# Tuning an antibody against a bacterial YkgJ family protein

An aspartate set in a loop, with glutamates close by on either side, marks this acidic site on a bacterial YkgJ family cysteine cluster protein. The binder is an antibody Fv. All structures and binding outcomes here are computational estimates, and none has been measured.

Target sequence: MANWQCVKQCGACCNLDPAERPDLEEYLLPEELELYLSMVGKDGWCINFDHDTRECQIYPNRPRFCRVEVEAFQDMYGIEPEELNDFAIDCCRQQIEGVYGDRSLEMLRFDKAVGI

Starting design: VH: EVQLLESGGGLVQPGGSLRLSCAASGFTFSKYYMSWVRQAPGKGLEWVSSINKSGSQTYYADSVKGRFTISRDNSKNTLYLQMNSLRAEDTAVYYCAREDLRSPRGSGILDVWGQGTTVTVSS VL: QAVLTQPASLSASPGASASLTCTLRSGINVGHKFIYWYQQKPGSPPQYLLRYYSDKQKQQGSGVPSRFSGSKDASANAGILLISGLQSEDEADYYCMISRRKRAVFGGGTKLTVL

The predicted pose of the binder on its target:
């Protein structure tokens, strides 16, 4: 049985490139969209992501759109609490595929960690 | 094979009510968002309403908000549209549609459509 | 002002190409939106064709021939459906759609005639 977890040093969610994230205004409040765009670095990666450690420098204080939490996801995507686990796994796999590829080491580590 | 079949259309007077049904088969109904889209005679497509997987969140076009209610019964694989206070401009073919692909990387697609059921609102 | 504007009609010859436009209202940036395309033949329900955000993020509907493709014209703030190698069965109404504020919004449709 697969259980979602944040895999340490993955980094996929910190690739914020708007060119790869359609319809952001459908999921984010106006003030959240401003914050999101302010976090996008020149290379499309979050300014708070440390490429050497592959960790978010503000992990405990991430905005809600960077957190896998039922209330935020229900508001943004309309999912129910019992759907969160499968939805989060699907979202993470899609993001890893987009950033690193479907045959990447990051995908292997994620799938193993969540029990796929 | 994936199928959607609407029913419940008919002729009704202004101010009247109708309840449309959409029977789903060939897929796991409870795992999909569902929508109603209508098309007035000789006109284009107009989105009417959408509902999430459980039925806990609903969305309506401004033209029908307060008069129409979308619902679903996942145990019966059926989508519903309760239409109250009907007006002549509600005359249309009503399609139910399945929303495929929902993710942070894109909105859902109306990928499977039913044959439609005709609603005529006339005095 | 309409959210999506499509020309009412377009004609093209068999074997040629047709370029169908879907112009977004000022204030909605085509570069930030998936553009969805649907085909409707007389007497039939609409059928999903494809969606296009970018060359890296696009999707062809099941069974839809590769001669149907999407693109964008950023200077015109428009989505584009390109149909190459036109066949008589491509004669239909074509609708674009976007998701806006958790609602589907359709264009007025373009009737494509293949002469």
């Amino acid at each position: 049985m697969a259980n979602w977890q944040c895999v340490k040093q993955c980094g996929a969610c910190c690739n914020l490139d708007p060119a790869e994230r359609p319809d952001l205004e459908e999921y984010l409040l106006p003030e959240e969209l401003e914050l999101y765009l302010s976090m996008v670095g020149k290379d499309g990666w979050c300014i708070n992501f440390d490429h050497d450690t592959r960790e978010c420098q503000i992990y405990p204080n991430r905005p809600r759109f960077c957190r896998v939490e039922v209330e935020a996801f229900q508001d943004m995507y309309g999912i129910e609490p019992e759907e969160l686990n499968d939805f989060a796994i699907d979202c993470c796999r899609q993001q890893i595929e987009g950033v690193y590829g479907d045959r990447s080491l990051e995908m292997l580590r994620f799938d193993k960690a969540v029990g796929i | 094979e994936v199928q959607l079949l609407e029913s419940g259309g008919g002729l009704v007077q202004p101010g009247g009510s109708l309840r449309l049904s959409c029977a789903a088969s060939g897929f796991t109904f409870s795992k999909y968002y569902m929508s109603w889209v209508r098309q007035a005679p000789g006109k284009g497509l107009e989105w009417v309403s959408s509902i999430n997987k459980s039925g806990s969140q609903t969305y309506y076009a401004d033209s029908v908000k307060g008069r129409f209610t979308i619902s679903r019964d996942n145990s019966k694989n059926t989508l519903y549209l309760q239409m109250n206070s009907l007006r002549a401009e509600d005359t249309a073919v009503y399609y139910c549609a399945r929303e495929d692909l929902r993710s942070p990387r894109g909105s859902g697609i109306l990928d499977v459509w039913g044959q439609g059921t005709t609603v005529t609102v006339s005095s | 002002q309409a959210v999506l504007t499509q020309p009412a009609s377009l004609s093209a010859s068999p074997g040629a190409s047709a370029s169908l436009t879907c112009t977004l209202r000022s204030g909605i940036n085509v570069g930030h939106k998936f553009i969805y395309w649907y085909q409707q033949k007389p007497g039939s329900p609409p059928q999903y064709l494809l969606r296009y955000y970018s060359d890296k993020q696009k999707q062809q509907g099941s069974g839809v021939p590769s001669r149907f493709s999407g693109s964008k014209d950023a200077s015109a703030n428009a989505g584009i459906l390109l149909i190459s190698g036109l066949q008589s069965e491509d004669e239909a109404d074509y609708y674009c759609m976007i998701s806006r504020r958790k609602r589907a919004v359709f264009g007025g449709g373009t009737k494509l005639t293949v002469l």

Binder residues carry H: for the heavy chain or L: for the light chain, while target residues, such as that aspartate, Asp23, have no prefix. Numbering is sequential along each chain. Each design is made from and compared with the current lead, initially the starting design.

## Design 1

Problem: L:Gln57 in CDR-L2 rests against Glu20 and hydrogen-bonds to its backbone and side chain. What does L:Gln57Asp do?

Solution: The design ranks worse and is dropped. The aspartate loses the Glu20 contacts and only grazes Pro22. It is probably too short to make the same bonds, and its charge may repel the glutamate.

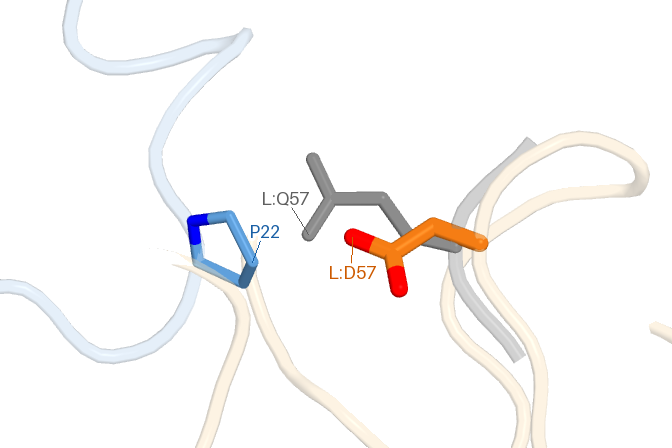
L:Gln57Asp near Pro22, with the old side chain gray, the new one orange and the target blue. In every panel, a dashed line is a polar contact in that particular model; the text goes by what most predictions agree on, which may be fewer bonds.

## Design 2

Problem: H:Arg105 in CDR-H3 lies against Gln94 and hydrogen-bonds to Gln95 and the Glu20 backbone. L:Phe34 in CDR-L1 sits on Pro22. How do H:Arg105Lys and L:Phe34Ile fare together?

Solution: Predicted affinity increases, making this the current lead. Lysine keeps both hydrogen bonds and now leans on Gln95, isoleucine still covers Pro22, and H:Leu101 gains contact with Phe87. The smaller side chains may fit more easily, but neither change can be credited alone.

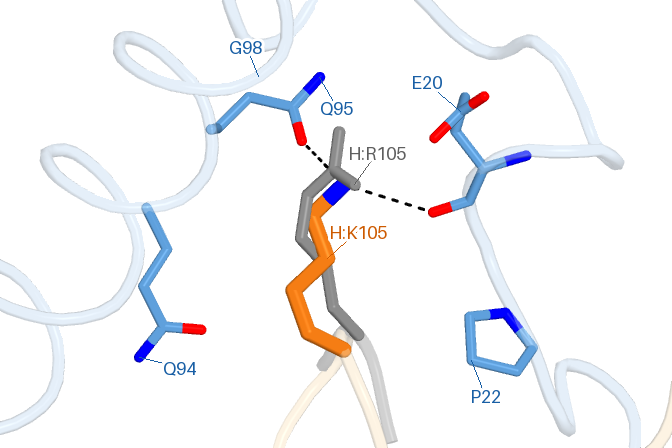
H:Arg105Lys with Glu20, Pro22, Gln94 and Gln95.

## Design 3

Problem: L:Lys33 in CDR-L1 forms salt bridges with Asp23, Glu25 and Glu26. What follows from L:Lys33Val?

Solution: This is expected to be a weaker binder, so lysine stays. Valine merely brushes Asp23. A short, uncharged side chain cannot pair with the acidic cluster, which likely explains the loss.

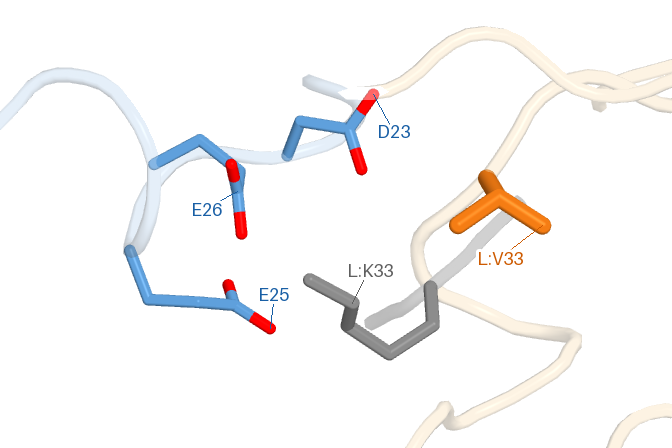
L:Lys33Val with Asp23, Glu25 and Glu26.

## Design 4

Problem: H:Ser107 in CDR-H3 hydrogen-bonds to Asp23, and L:Ser99 in CDR-L3 to Glu26. What is the effect of H:Ser107Pro with L:Ser99Arg?

Solution: The design ranks about the same, and the current lead stays. Proline lies against Asp23 and Glu26, while arginine touches Glu26 without forming a salt bridge. The new packing may roughly offset the lost hydrogen bonds.

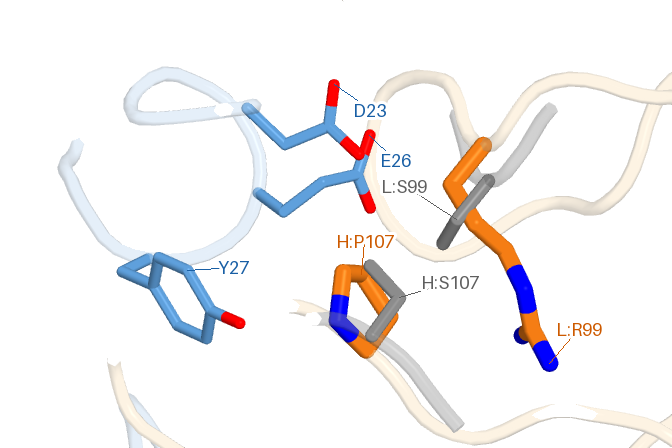
H:Ser107Pro and L:Ser99Arg with Asp23, Glu26 and Tyr27.

## Design 5

Problem: What happens when H:Ser107Pro alone removes the serine that bonds to Asp23?

Solution: Predicted affinity is essentially unchanged, and the change is not kept. Here proline has no consistent contact with the target, suggesting that the serine's bond is dispensable or that shifts elsewhere compensate.

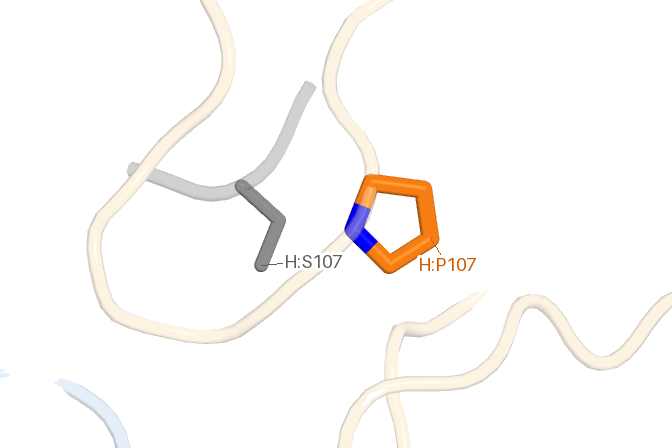
H:Ser107Pro, with no target residue near enough to be drawn.

## Design 6

Problem: H:Ser103 in CDR-H3 lightly touches Tyr27, Tyr77, Phe87 and Gln94. L:Arg101 in CDR-L3 uses its backbone to hydrogen-bond to Glu26. How do H:Ser103Thr and L:Arg101His compare with the current lead?

Solution: The pair is about level by the score and is not adopted. Threonine fits against Cys91 and Gln94, bonding to Gln94 and, through its backbone, to Tyr27, yet these contacts bring no net gain. Histidine keeps the Glu26 bond, as is reasonable for a backbone interaction.

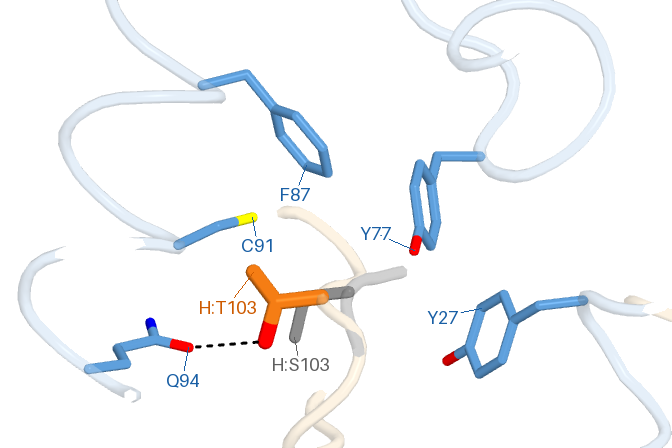
H:Ser103Thr with Tyr27, Tyr77, Phe87, Cys91 and Gln94.

## Design 7

Problem: H:Lys105 hydrogen-bonds to Gln95 and the Glu20 backbone, and L:Lys33 pairs with Asp23, Glu25 and Glu26. What comes of H:Lys105Leu plus L:Lys33His?

Solution: The predicted effect is strongly negative, and both changes are discarded. No reliable binding pose emerges. Leucine has no hydrogen-bonding side chain and histidine is mostly neutral, so either change could be responsible.

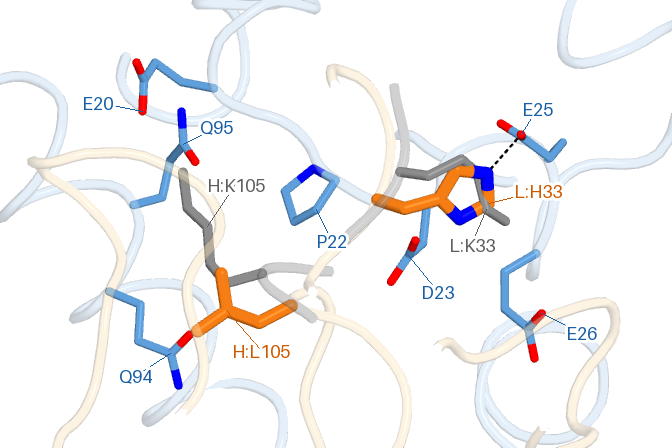
H:Lys105Leu and L:Lys33His with Glu20, Asp23, Glu25, Glu26 and Gln95.

## Design 8

Problem: H:Tyr33 in CDR-H1 hydrogen-bonds to the backbone of Tyr77 and Gly78. L:Tyr53 in CDR-L2 bonds to the Pro18 backbone and covers Ala19, Glu20 and Pro22. What do H:Tyr33Phe and L:Tyr53Arg do?

Solution: The design ranks far worse and is rejected, with a pose too uncertain to read. Phenylalanine lacks the bonding hydroxyl, and arginine, despite its complementary charge, lacks the ring that lies along the target loop. Either loss, or both, may matter.

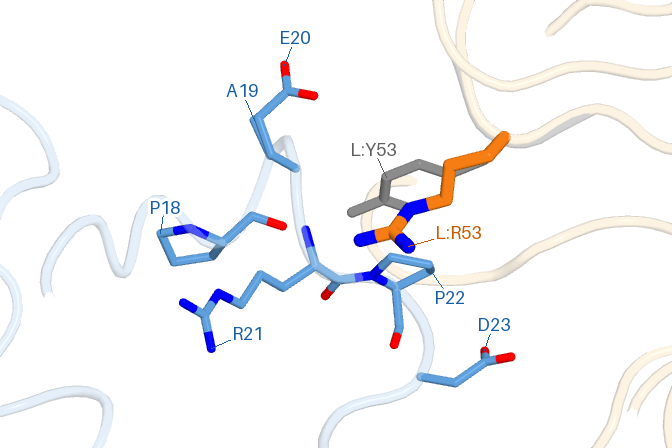
L:Tyr53Arg with the target loop from Pro18 to Asp23.

## Design 9

Problem: H:Ser103 grazes Tyr27, Tyr77, Phe87 and Gln94, while L:Arg103 in CDR-L3 just reaches Glu26. How does H:Ser103Asp with L:Arg103Tyr fare?

Solution: The predicted effect is neutral, leaving the current lead in place. Aspartate brushes Gln94, and tyrosine makes no lasting contact. Both old residues are only loosely engaged, so there may be little to lose.

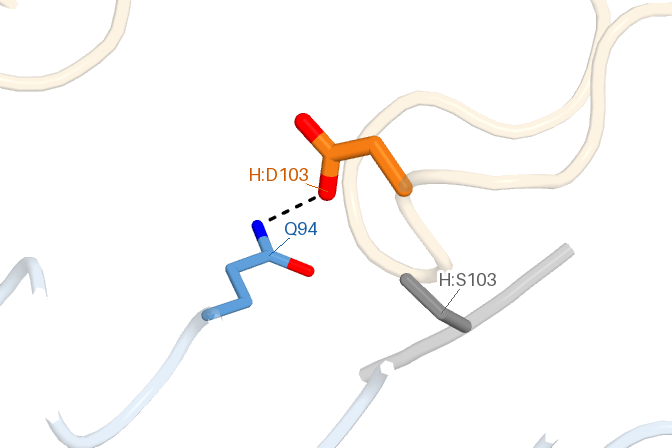
H:Ser103Asp near Gln94.

## Design 10

Problem: H:Gln57 in CDR-H2 hydrogen-bonds to the Gln74 backbone, and L:Lys33 bridges to the acidic cluster. What results from H:Gln57Lys with L:Lys33His?

Solution: Predicted affinity decreases sharply, and the pair is dropped. The antibody cannot be placed with confidence. Sharing L:Lys33His with design 7 makes that change the suspect, although neither pair isolates it.

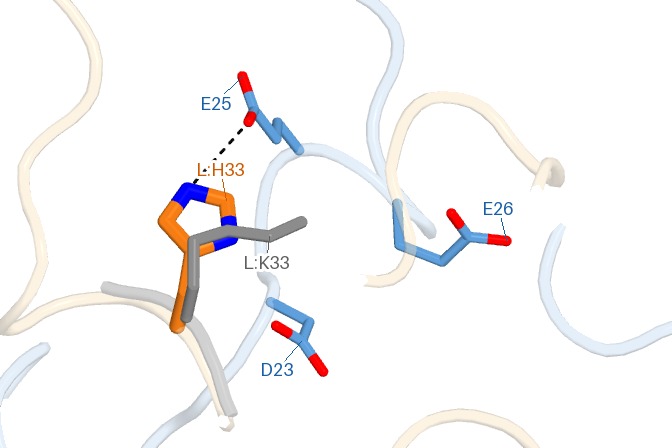
L:Lys33His with Asp23, Glu25 and Glu26.

## Design 11

Problem: H:Ser56 in CDR-H2 hydrogen-bonds to Glu80, and L:Lys56 in CDR-L2 lightly touches Glu20. What is the effect of H:Ser56Leu and L:Lys56Val?

Solution: The design is inferior by the score and is set aside. Each new side chain only skims its glutamate, and H:Lys53 no longer rests on Glu83. Nonpolar groups probably suit these acidic neighbours poorly, though the two effects cannot be separated.

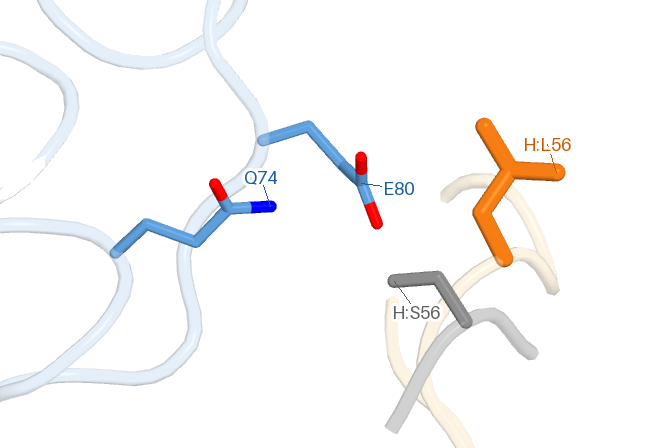
H:Ser56Leu with Gln74 and Glu80.

## Design 12

Problem: What does L:Lys33His do by itself, replacing the salt-bridge partner of Asp23, Glu25 and Glu26?

Solution: It is expected to be a much weaker binder, with no dependable pose, so lysine remains. This change alone could account for designs 7 and 10, leaving its partners there unjudged. Together with the valine result, it suggests a need for both reach and positive charge. The contacts do not explain why histidine costs more than valine.

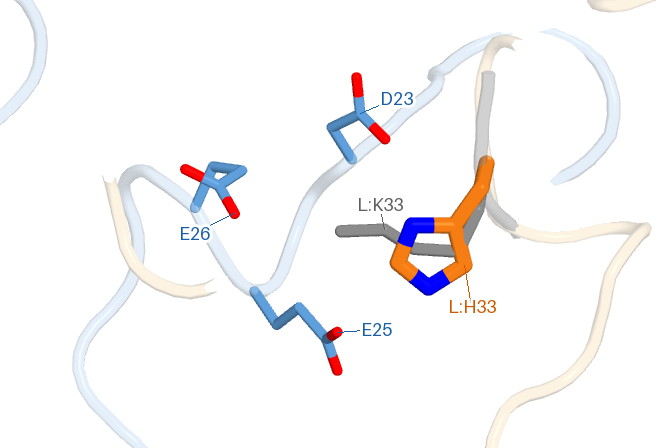
L:Lys33His beside Asp23, Glu25 and Glu26.

## Design 13

Problem: H:Arg102 in CDR-H3 makes glancing contact with Tyr77 and Phe87. How does H:Arg102Ile rank?

Solution: It ranks better and becomes the current lead. Isoleucine itself only grazes Phe87, but H:Pro104 now lies against that ring, while H:Leu101 loses its contact there. Among other shifts, L:His32 gains a hydrogen bond to Glu25. A compact nonpolar residue may help the loop settle on this aromatic patch.

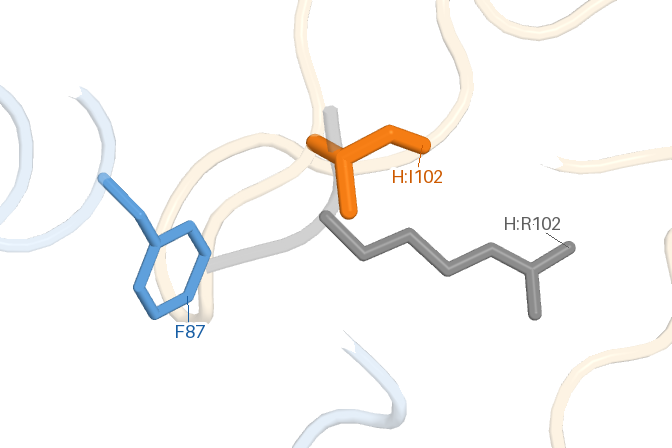
H:Arg102Ile near Phe87.

## Design 14

Problem: In the current lead, H:Gln57 hydrogen-bonds to the Gly78 backbone and H:Ser103 to Gln94. What follows from H:Gln57Lys with H:Ser103Thr?

Solution: The predicted effect is positive, and both changes join the current lead. Threonine keeps the Gln94 bond and nestles against Asp90, Cys91 and Gln94, while lysine just reaches Glu80. Added packing or charge attraction may help. Neither change is isolated, and the same threonine belongs to a neutral pair in design 6.

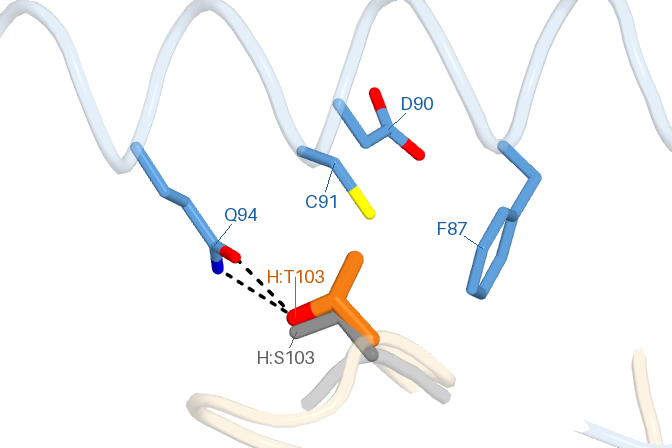
H:Ser103Thr with Phe87, Asp90, Cys91 and Gln94.

## Design 15

Problem: H:Ser54 in CDR-H2 brushes Glu82. L:His32 in CDR-L1 hydrogen-bonds to Glu25 and, backbone to backbone, to Asp23. What do H:Ser54Ile and L:His32Tyr bring?

Solution: The design is far inferior by the score and is not kept. Isoleucine meets Glu80, while tyrosine contacts Pro18 and retains the Asp23 bond but loses the one to Glu25. That loss, or a nonpolar group among glutamates, may outweigh the added packing.

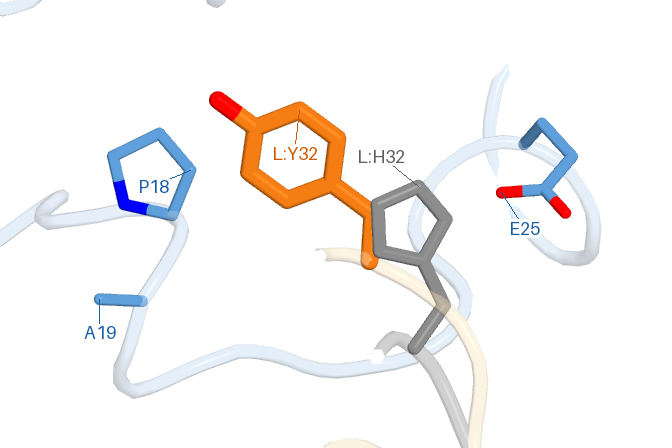
L:His32Tyr with Pro18, Ala19 and Glu25.

## Design 16

Problem: L:Ser99 now touches Asp23 and Glu26 only lightly. What does L:Ser99Arg do on its own?

Solution: Predicted affinity decreases greatly, and serine stays. Arginine hardly engages Glu26, and packing is lost between L:Lys33 and Asp23 and between H:Thr103 and Asp90. These small shifts do not fully explain the drop. The same change is tolerated alongside H:Ser107Pro in design 4, made from an earlier lead, so its effect probably depends on the surrounding loops.

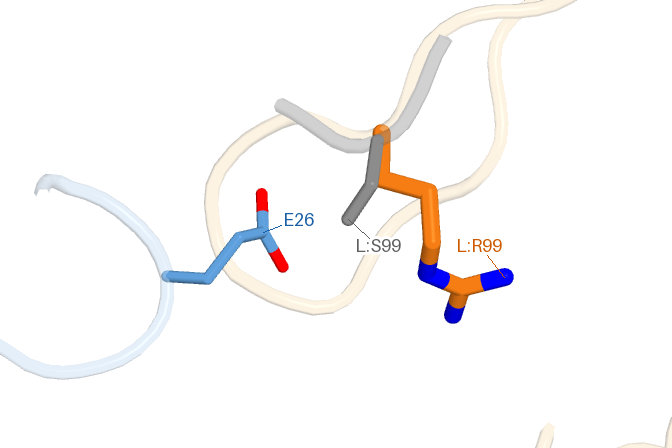
L:Ser99Arg near Glu26.

## What this target wants from a binder

Design 14 is the overall best and ranks far better than the start. It carries H:Gln57Lys, H:Arg102Ile, H:Ser103Thr, H:Arg105Lys and L:Phe34Ile, and its interface is predicted with confidence.

Final design: VH: EVQLLESGGGLVQPGGSLRLSCAASGFTFSKYYMSWVRQAPGKGLEWVSSINKSGSKTYYADSVKGRFTISRDNSKNTLYLQMNSLRAEDTAVYYCAREDLITPKGSGILDVWGQGTTVTVSS VL: QAVLTQPASLSASPGASASLTCTLRSGINVGHKIIYWYQQKPGSPPQYLLRYYSDKQKQQGSGVPSRFSGSKDASANAGILLISGLQSEDEADYYCMISRRKRAVFGGGTKLTVL

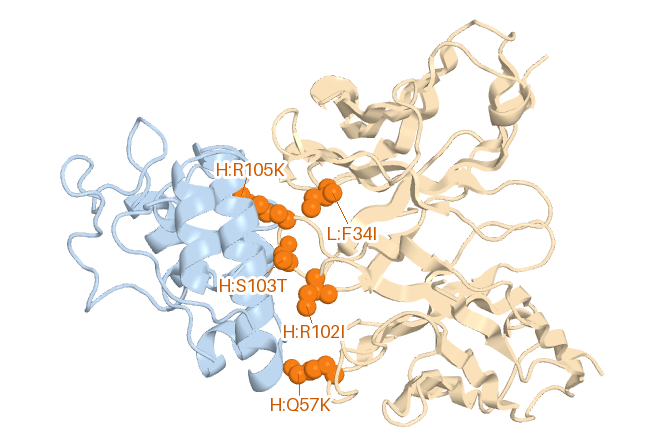
The final complex, with the target pale blue, the binder pale orange and side chains that differ from the start as orange spheres.

At the acidic cluster, the predictions favor a long, positive side chain: L:Lys33 forms salt bridges with Asp23 and Glu26 in the final model. Hydrogen bonds surround it, from L:His32 to Asp23 and Glu25 and from the L:Arg101 backbone to Glu26. The adjoining target loop is matched by aromatic L:Tyr53, nonpolar L:Ile34 on Pro22, and the neutral polar residues L:Ser54 and L:Gln57 at Glu20, with L:Lys56 alongside.

Against the helices, the predictions favor compact residues in CDR-H3. H:Ile102 sits near Phe87, H:Thr103 fits against Asp90, Cys91 and Gln94, and H:Pro104 meets Tyr27, Tyr77 and Phe87. H:Lys105 donates a hydrogen bond to Gln95, and H:Tyr33 in CDR-H1 rests on Glu83.

The predictions disfavor shorter, neutral replacements for L:Lys33 and an acid facing Glu20. Paired changes also suggest caution in replacing the contacting tyrosines or L:His32, or in putting nonpolar groups beside glutamates. Even on this acidic surface, extra positive charge is not automatically favored, as L:Ser99Arg shows: its predicted value depends on where it sits.